The surface this nanobody covers on the pyrroloquinoline quinone biosynthesis protein PqqD, from Lentisphaerota, consists of a short strand and neighbouring helices, where hydrophobic side chains lie among charged ones. Nothing here has been measured at the bench: all structures and changes in binding are computed.

Target sequence: MFEFMQKRKSSGLDRRTSLMAIPVVNASVVSVPKKQGLEITLDVRRGDGFLARFQPPVMQRRVELDEIGAAVYGMIDGERSALDIVNWFVGQYKVNRREAELSCVEFLKSLAQRGVISIAVR

Starting nanobody: QVQLVESGGGLVQAGGSLRLSCTASGRTSSTNAYAWFRQAPGKERDRVSAIGGSSGITWYHDSVKGRFTISRDNAKNTVYLQMNSLKPEDTAVYYCAAGSGLLTTGGLGYDYWGQGTQVTVSS

Predicted starting complex, target first:
């Protein structure tokens, strides 16, 4: 049961609970390989702010990832928790656990903030 | 908040070397990654190199691999970009950036930016 409640909890949860969350790539997201990394595009809806009425109702957002970001992104499968991804990152890059946690968690948060992924808690 | 100050830019002939420095101050404990970006007139800003926290993970754009070296001195809160074998196409304003954006290009995850330092490579 990781559905709708995940959004309300993520702002008030501690770091350990965030590591148990399961990221999922949003359905409208498209990715294209690049020579050095990955380009992600997605549609976002127009906001309700003052200037939004002068913009089209759907806009494109572009996110570029380097090779390491692309590899972490490829680990997002709706089955692995953030902790699973951190454990993989530690083994893959031989980094200490604290650096892996900071890097992976902040990366996943940035993707979620930009609408690329959703994060669920089991 | 974090403040970043770049130094070390200037005019150099092709084939020459420069070392850029970026000194961070303020609440630097909230930053995990540093990067150098550059922007030439009429071009988009590109990430040139990045360095992670304690792991020392580095990343280089293909156009600078083998010529540029990023390093950091945590005691001084300073990041360096050693630029060797400079070419006229390296001419740009170079920016230091900091944040949690170790894993991306295009500025995602870099919340703090310096004012930039000009590097000009003459033929």
């Amino acid at each position: 049961m990781f559905e709708f409640m995940q959004k309300r909890k993520s702002s008030g949860l501690d770091r350990r609970t965030s590591l148990m969350a399961i990221p999922v790539v949003n359905a409208s997201v498209v990715s294209v390989p690049k020579k050095q990394g990955l380009e992600i595009t997605l549609d976002v809806r127009r906001g309700d702010g003052f200037l939004a009425r002068f913009q089209p109702p759907v806009m494109q957002r572009r996110v570029e990832l380097d090779e390491i970001g692309a590899a972490v992104y490829g680990m997002i499968d709706g089955e692995r928790s953030a902790l699973d991804i951190v454990n993989w990152f530690v083994g893959q890059y031989k980094v200490n656990r604290r650096e892996a946690e900071l890097s992976c968690v902040e990366f996943l948060k940035s993707l979620a903030q930009r609408g690329v992924i959703s994060i669920a808690v089991r | 908040q974090v403040q970043l100050v770049e130094s070390g830019g200037g005019l150099v002939q092709a084939g020459g070397s420069l070392r850029l420095s970026c000194t961070a101050s303020g609440r630097t404990s909230s930053t995990n990654a540093y990067a150098w970006f550059r922007q030439a007139p009429g071009k988009e800003r590109d990430r040139v190199s990045a360095i992670g926290g304690s792991s020392g993970i580095t990343w280089y754009h293909d156009s600078v691999k083998g010529r540029f070296t990023i390093s950091r001195d945590n005691a001084k809160n300073t990041v360096y970009l050693q630029m060797n074998s400079l070419k006229p196409e390296d001419t740009a304003v170079y920016y230091c950036a900091a944040g949690s954006g170790l894993l991306t290009t295009g500025g995602l995850g870099y919340d703090y930016w310096g004012q930039g330092t000009q590097v000009t490579v003459s033929s």

Numbering runs sequentially along each chain, without an antibody scheme. The binder's CDR3 forms backbone hydrogen bonds with target strand residues E64 and D66 and reaches across the helices. CDR1 meets target L102 and S103, CDR2 covers the area around target F89 and E99, and framework R47 forms a salt bridge with target D66.

Against the target, the I57A+L103P variant is predicted to perform worse than the starting design. Binder I57, in CDR2, rests on target F89, Y93 and V95. Binder L103, in CDR3, nestles among target I68, V72, F89 and F107 and bonds to the backbone of D66 and G69. The variant cannot be placed reliably. Alanine offers less hydrophobic surface and proline lacks a backbone NH, so either could be responsible.

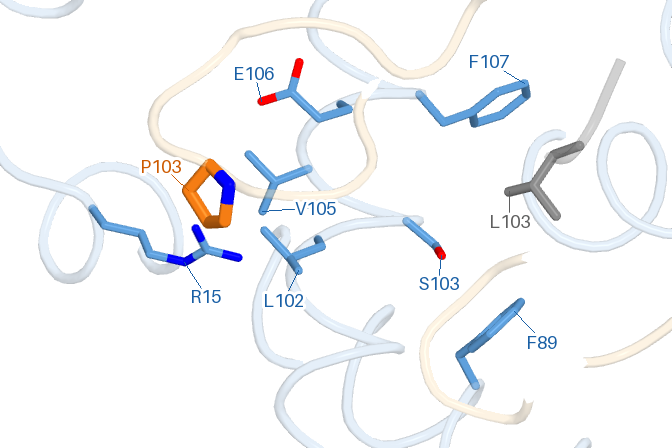
L103P, overlaid on the earlier pose near target F89, S103 and F107, with the old side chain gray, the new one orange and target residues blue. Here and below, any dashes link polar atoms that lie close in one sampled model; a bond that most other predictions lack is treated as absent in the text.

The T104S+L108N form is expected to grip the target less tightly. In CDR3, T104 touches target F107, while L108 lies against target S110 and R114. Both replacements are more polar, and no dependable pose emerges, suggesting that the loop gives up useful nonpolar contact.

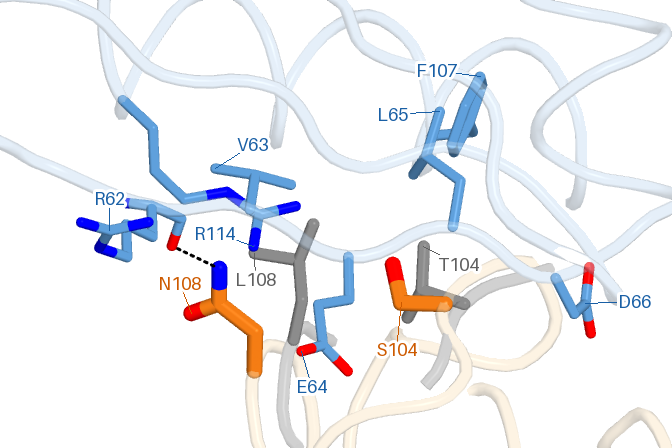
T104S+L108N, shown with target R62 to D66, F107 and R114.

The computed outcome of L103G is no real change in binding, so the starting design remains the running best. Glycine loses leucine's hydrophobic contacts and the bond to target G69, but keeps the backbone bond to target D66. That bond may matter more than leucine's fit among the helices.

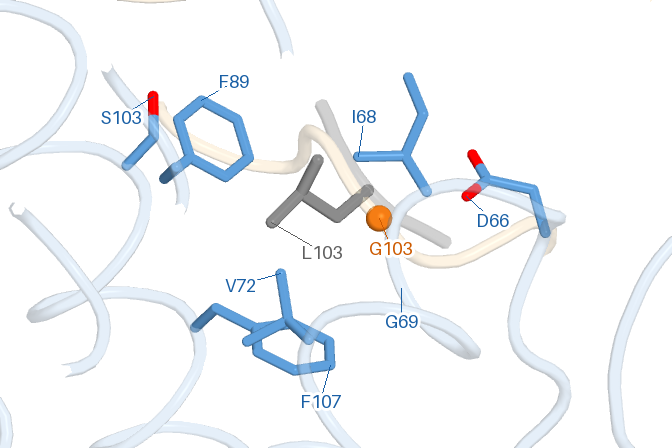
L103G beside target D66, I68, V72, F89 and F107.

In this model, T105R appears to leave the binder better at binding the target, and it is carried forward. This CDR3 position keeps its backbone bond to target E64, while its packing extends from target D66 to E64 and L65 as well. A long, positive side chain plausibly suits this acidic strand, although no salt bridge is seen from it.

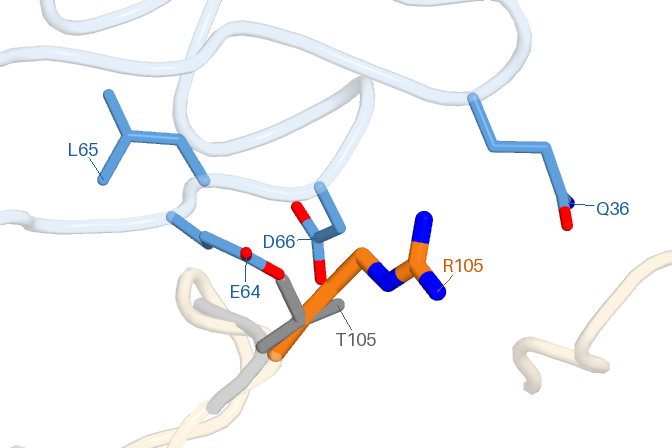
T105R with target Q36, E64, L65 and D66.

After S100E+L108A, predicted affinity is reduced. In CDR3, E100 touches target E106 as serine does, but brings a like charge. A108 loses target S110 and only grazes R114. A salt bridge from binder E44 to target R62 also disappears, as does contact between binder R105 and target L65. Repulsion and lost packing may both contribute.

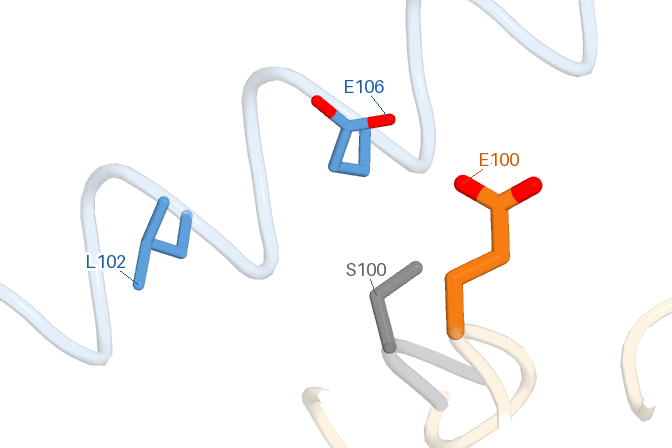
S100E near target L102 and E106.

The S100D+R105K form is predicted to perform worse than the running best. Binder D100 hardly reaches target E106. K105 keeps the backbone bond to target E64 and adds a bond to the backbone of Q36, but no longer packs against E64. Elsewhere, binder N32 and S54 lose hydrogen bonds, E44 loses its salt bridge, and D62 approaches the like-charged target E67. The cost cannot be assigned to either substitution alone.

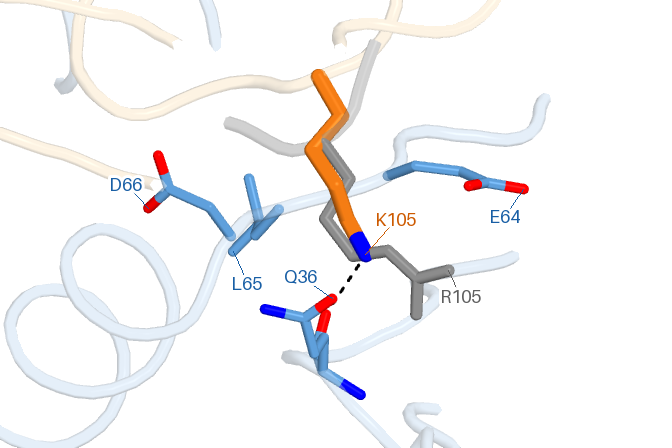
R105K alongside target Q36 and E64 to D66.

With L103Y+R105Y, the modelled grip on the target is far weaker. The original residues hold CDR3 to the backbone of target D66 and E64, and the variant finds no convincing pose. The tyrosines may disturb that pairing, or the hydroxyl of Y103 may sit poorly in hydrophobic surroundings.

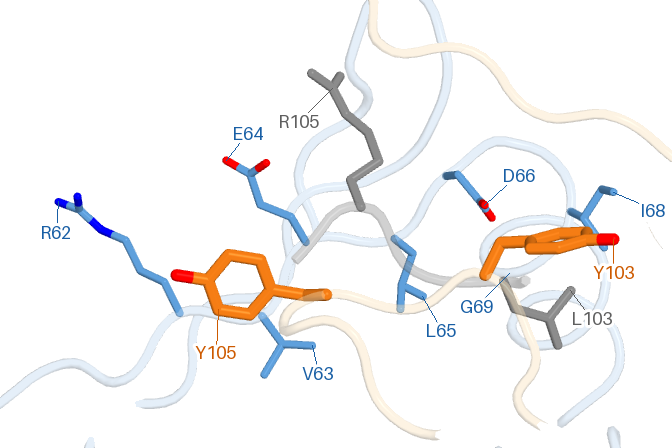
L103Y+R105Y with target R62 to D66, I68 and G69.

The predicted outcome of N32I+L108F is a loss of binding. In CDR1, N32 touches target L102 and hydrogen-bonds to S103, whereas isoleucine makes no lasting contact. Binder F108 adds target V63 and L111 to leucine's contacts, and binder R105 gains a bond to the backbone of target Q36. Extra contacts do not guarantee improvement: the CDR1 loss may outweigh them, or the ring may carry its own cost.

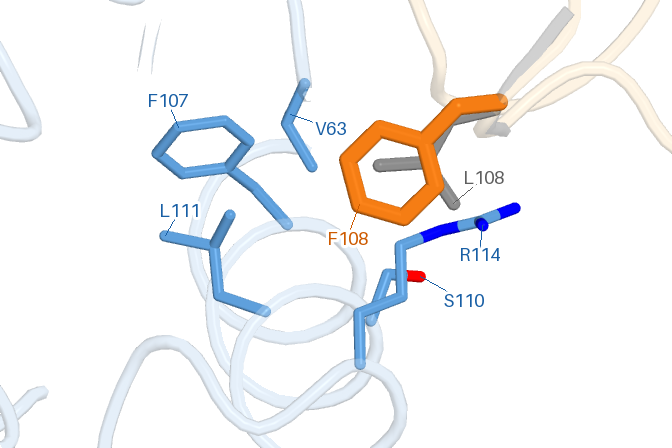
L108F among target V63, F107, S110, L111 and R114.

In the model, L103F appears to make the nanobody a better binder, and it joins T105R in the running best. Phenylalanine keeps the backbone bond to target D66 and contact with I68, G69, F89 and F107, trading target V72 for S103 in this pose. The gain comes despite lost hydrogen bonds from binder N32, S54 and S55, which suggests that the ring fills this hydrophobic pocket better than leucine.

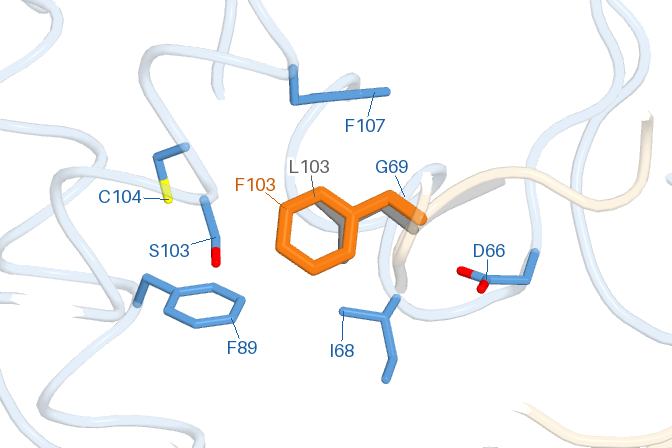
L103F amid target D66, I68, F89, S103 and F107.

Computed affinity after S54Y+R105Y is sharply reduced. Binder S54, in CDR2, only brushes target E99, while R105 bonds to the backbones of target Q36 and E64 and lies along E64 and D66. No trustworthy pose remains. Both variants containing R105Y fare very poorly, which casts suspicion on it, though neither tests it alone.

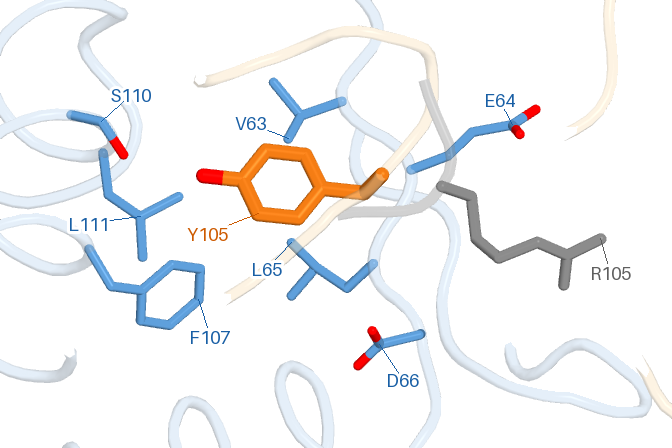
R105Y, overlaid on the earlier pose, with target V63 to D66, F107 and L111.

Against the target, the G106P form is predicted to perform far worse than the running best. This CDR3 glycine scarcely meets target E64, so lost contact does not explain why the variant cannot be placed with confidence. Proline probably forbids a backbone shape that the loop needs.

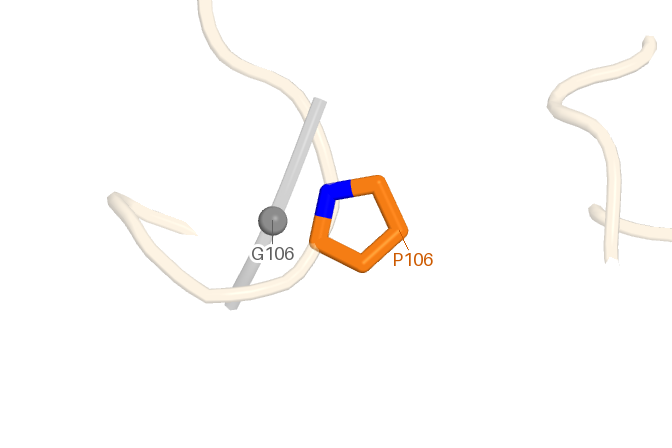
G106P, with no target residue near enough to be drawn.

The G106T form is expected to hold the target less tightly. Threonine makes fuller contact with target E64 than glycine does, so the contacts again fail to explain the result. Together with proline, it suggests that glycine's backbone freedom is what counts here.

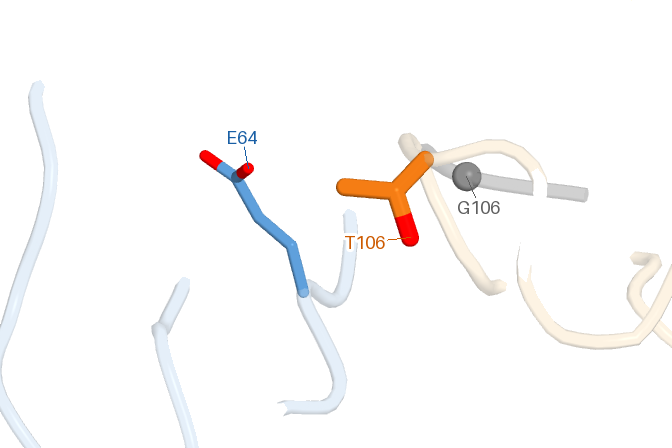
G106T next to target E64.

The modelled outcome of T104F+L108T is a gain in binding, and both substitutions enter the running best. Binder T104 only skims target E64 to D66, whereas F104 settles against target V63, L65, F107, S110 and L111, spanning strand and helix. Binder T108 keeps target R114 but gives up S110. Binder I57 also gains contact with target E99, and R105 with target L65. Burial of the new ring is the likeliest cause, although the substitutions are not tested apart.

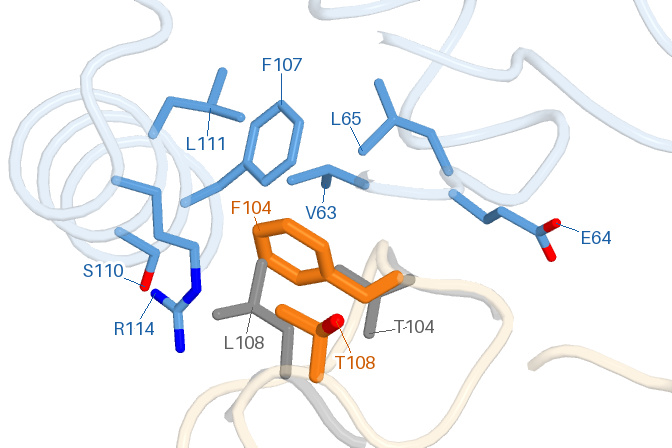
T104F+L108T with target V63, L65, F107, S110, L111 and R114.

In this model, F104G appears to leave the binder far worse at binding. Removing the ring that lies between target L65, F107 and L111 leaves no reliable pose. This supports a role for that hydrophobic contact, though glycine may also loosen the loop.

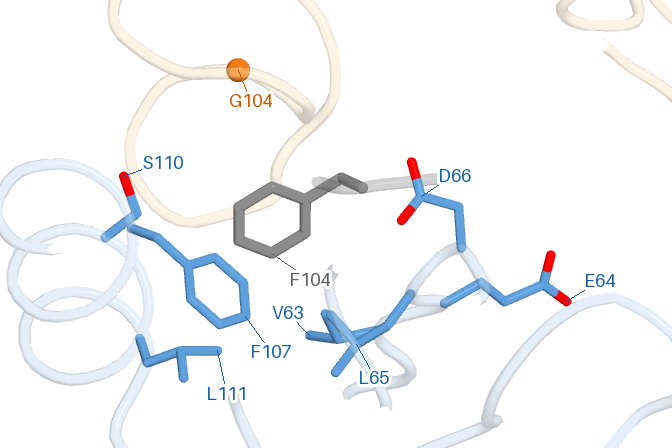
F104G, overlaid on the earlier pose, beside target V63, L65, F107 and L111.

After F103P, predicted affinity falls steeply, and the binder's placement becomes uncertain. F103 contacts target I68, G69, V72, F89, S103 and F107 and bonds to the backbone of D66. Proline cannot reach as far as the aromatic ring and probably disrupts the backbone pairing too.

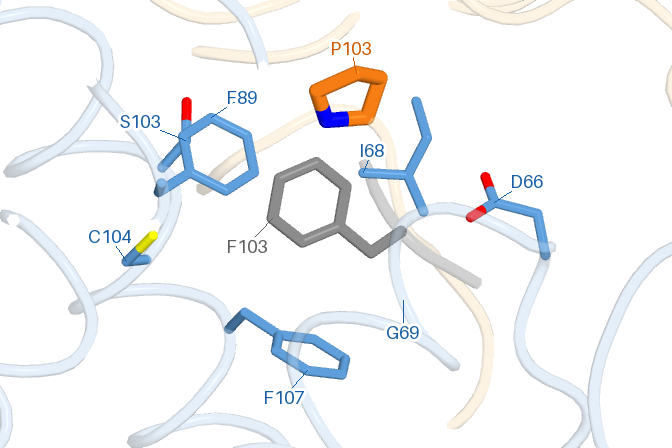
F103P, overlaid on the earlier pose, near target D66, I68, F89 and F107.

The F103V form is predicted to perform far worse than the running best, with no credible pose. Valine could in principle keep the bond to target D66, but would fill less of the pocket. Size alone is an incomplete explanation, since glycine is tolerated in place of leucine in the starting design. Valine's branching next to the backbone may be awkward, or the remodelled loop may depend more on the ring.

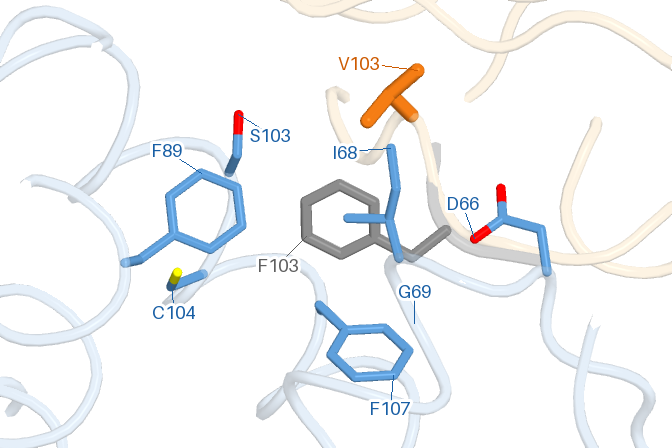
F103V, overlaid on the earlier pose, with target D66, I68, F89 and F107.

The best design overall is L103F+T104F+T105R+L108T, which is predicted to bind far better than the starting nanobody and has a confidently modelled interface.

Final sequence: QVQLVESGGGLVQAGGSLRLSCTASGRTSSTNAYAWFRQAPGKERDRVSAIGGSSGITWYHDSVKGRFTISRDNAKNTVYLQMNSLKPEDTAVYYCAAGSGLFFRGGTGYDYWGQGTQVTVSS

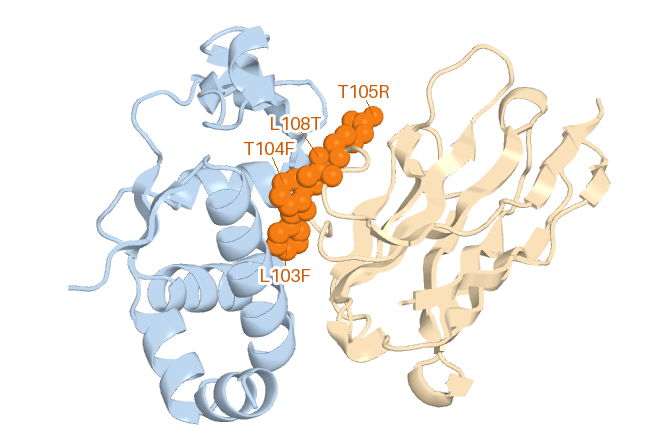
The whole final complex, with the target pale blue, the binder pale orange and side chains that differ from the start as orange spheres.

For this target, the predictions favor a CDR3 whose backbone pairs with target E64 and D66. They favor phenylalanine at binder 103, in the pocket lined by target I68, V72, F89 and F107, and another at binder 104, against target V63, L65 and L111. Arginine suits binder 105 along the acidic strand, glycine is preferred at 106, and threonine at 108 is acceptable alongside F104. Around this core, binder I57 covers target F89, R47 and W59 engage target D66, W59 and K65 meet target E67, and D62 bonds to target Q36.

The predictions argue against proline or valine at binder 103, glycine at 104, and proline or threonine at 106. Less certainly, because the evidence comes from paired substitutions, they also disfavor tyrosine at binder 105 and an acidic side chain at binder 100, opposite target E106.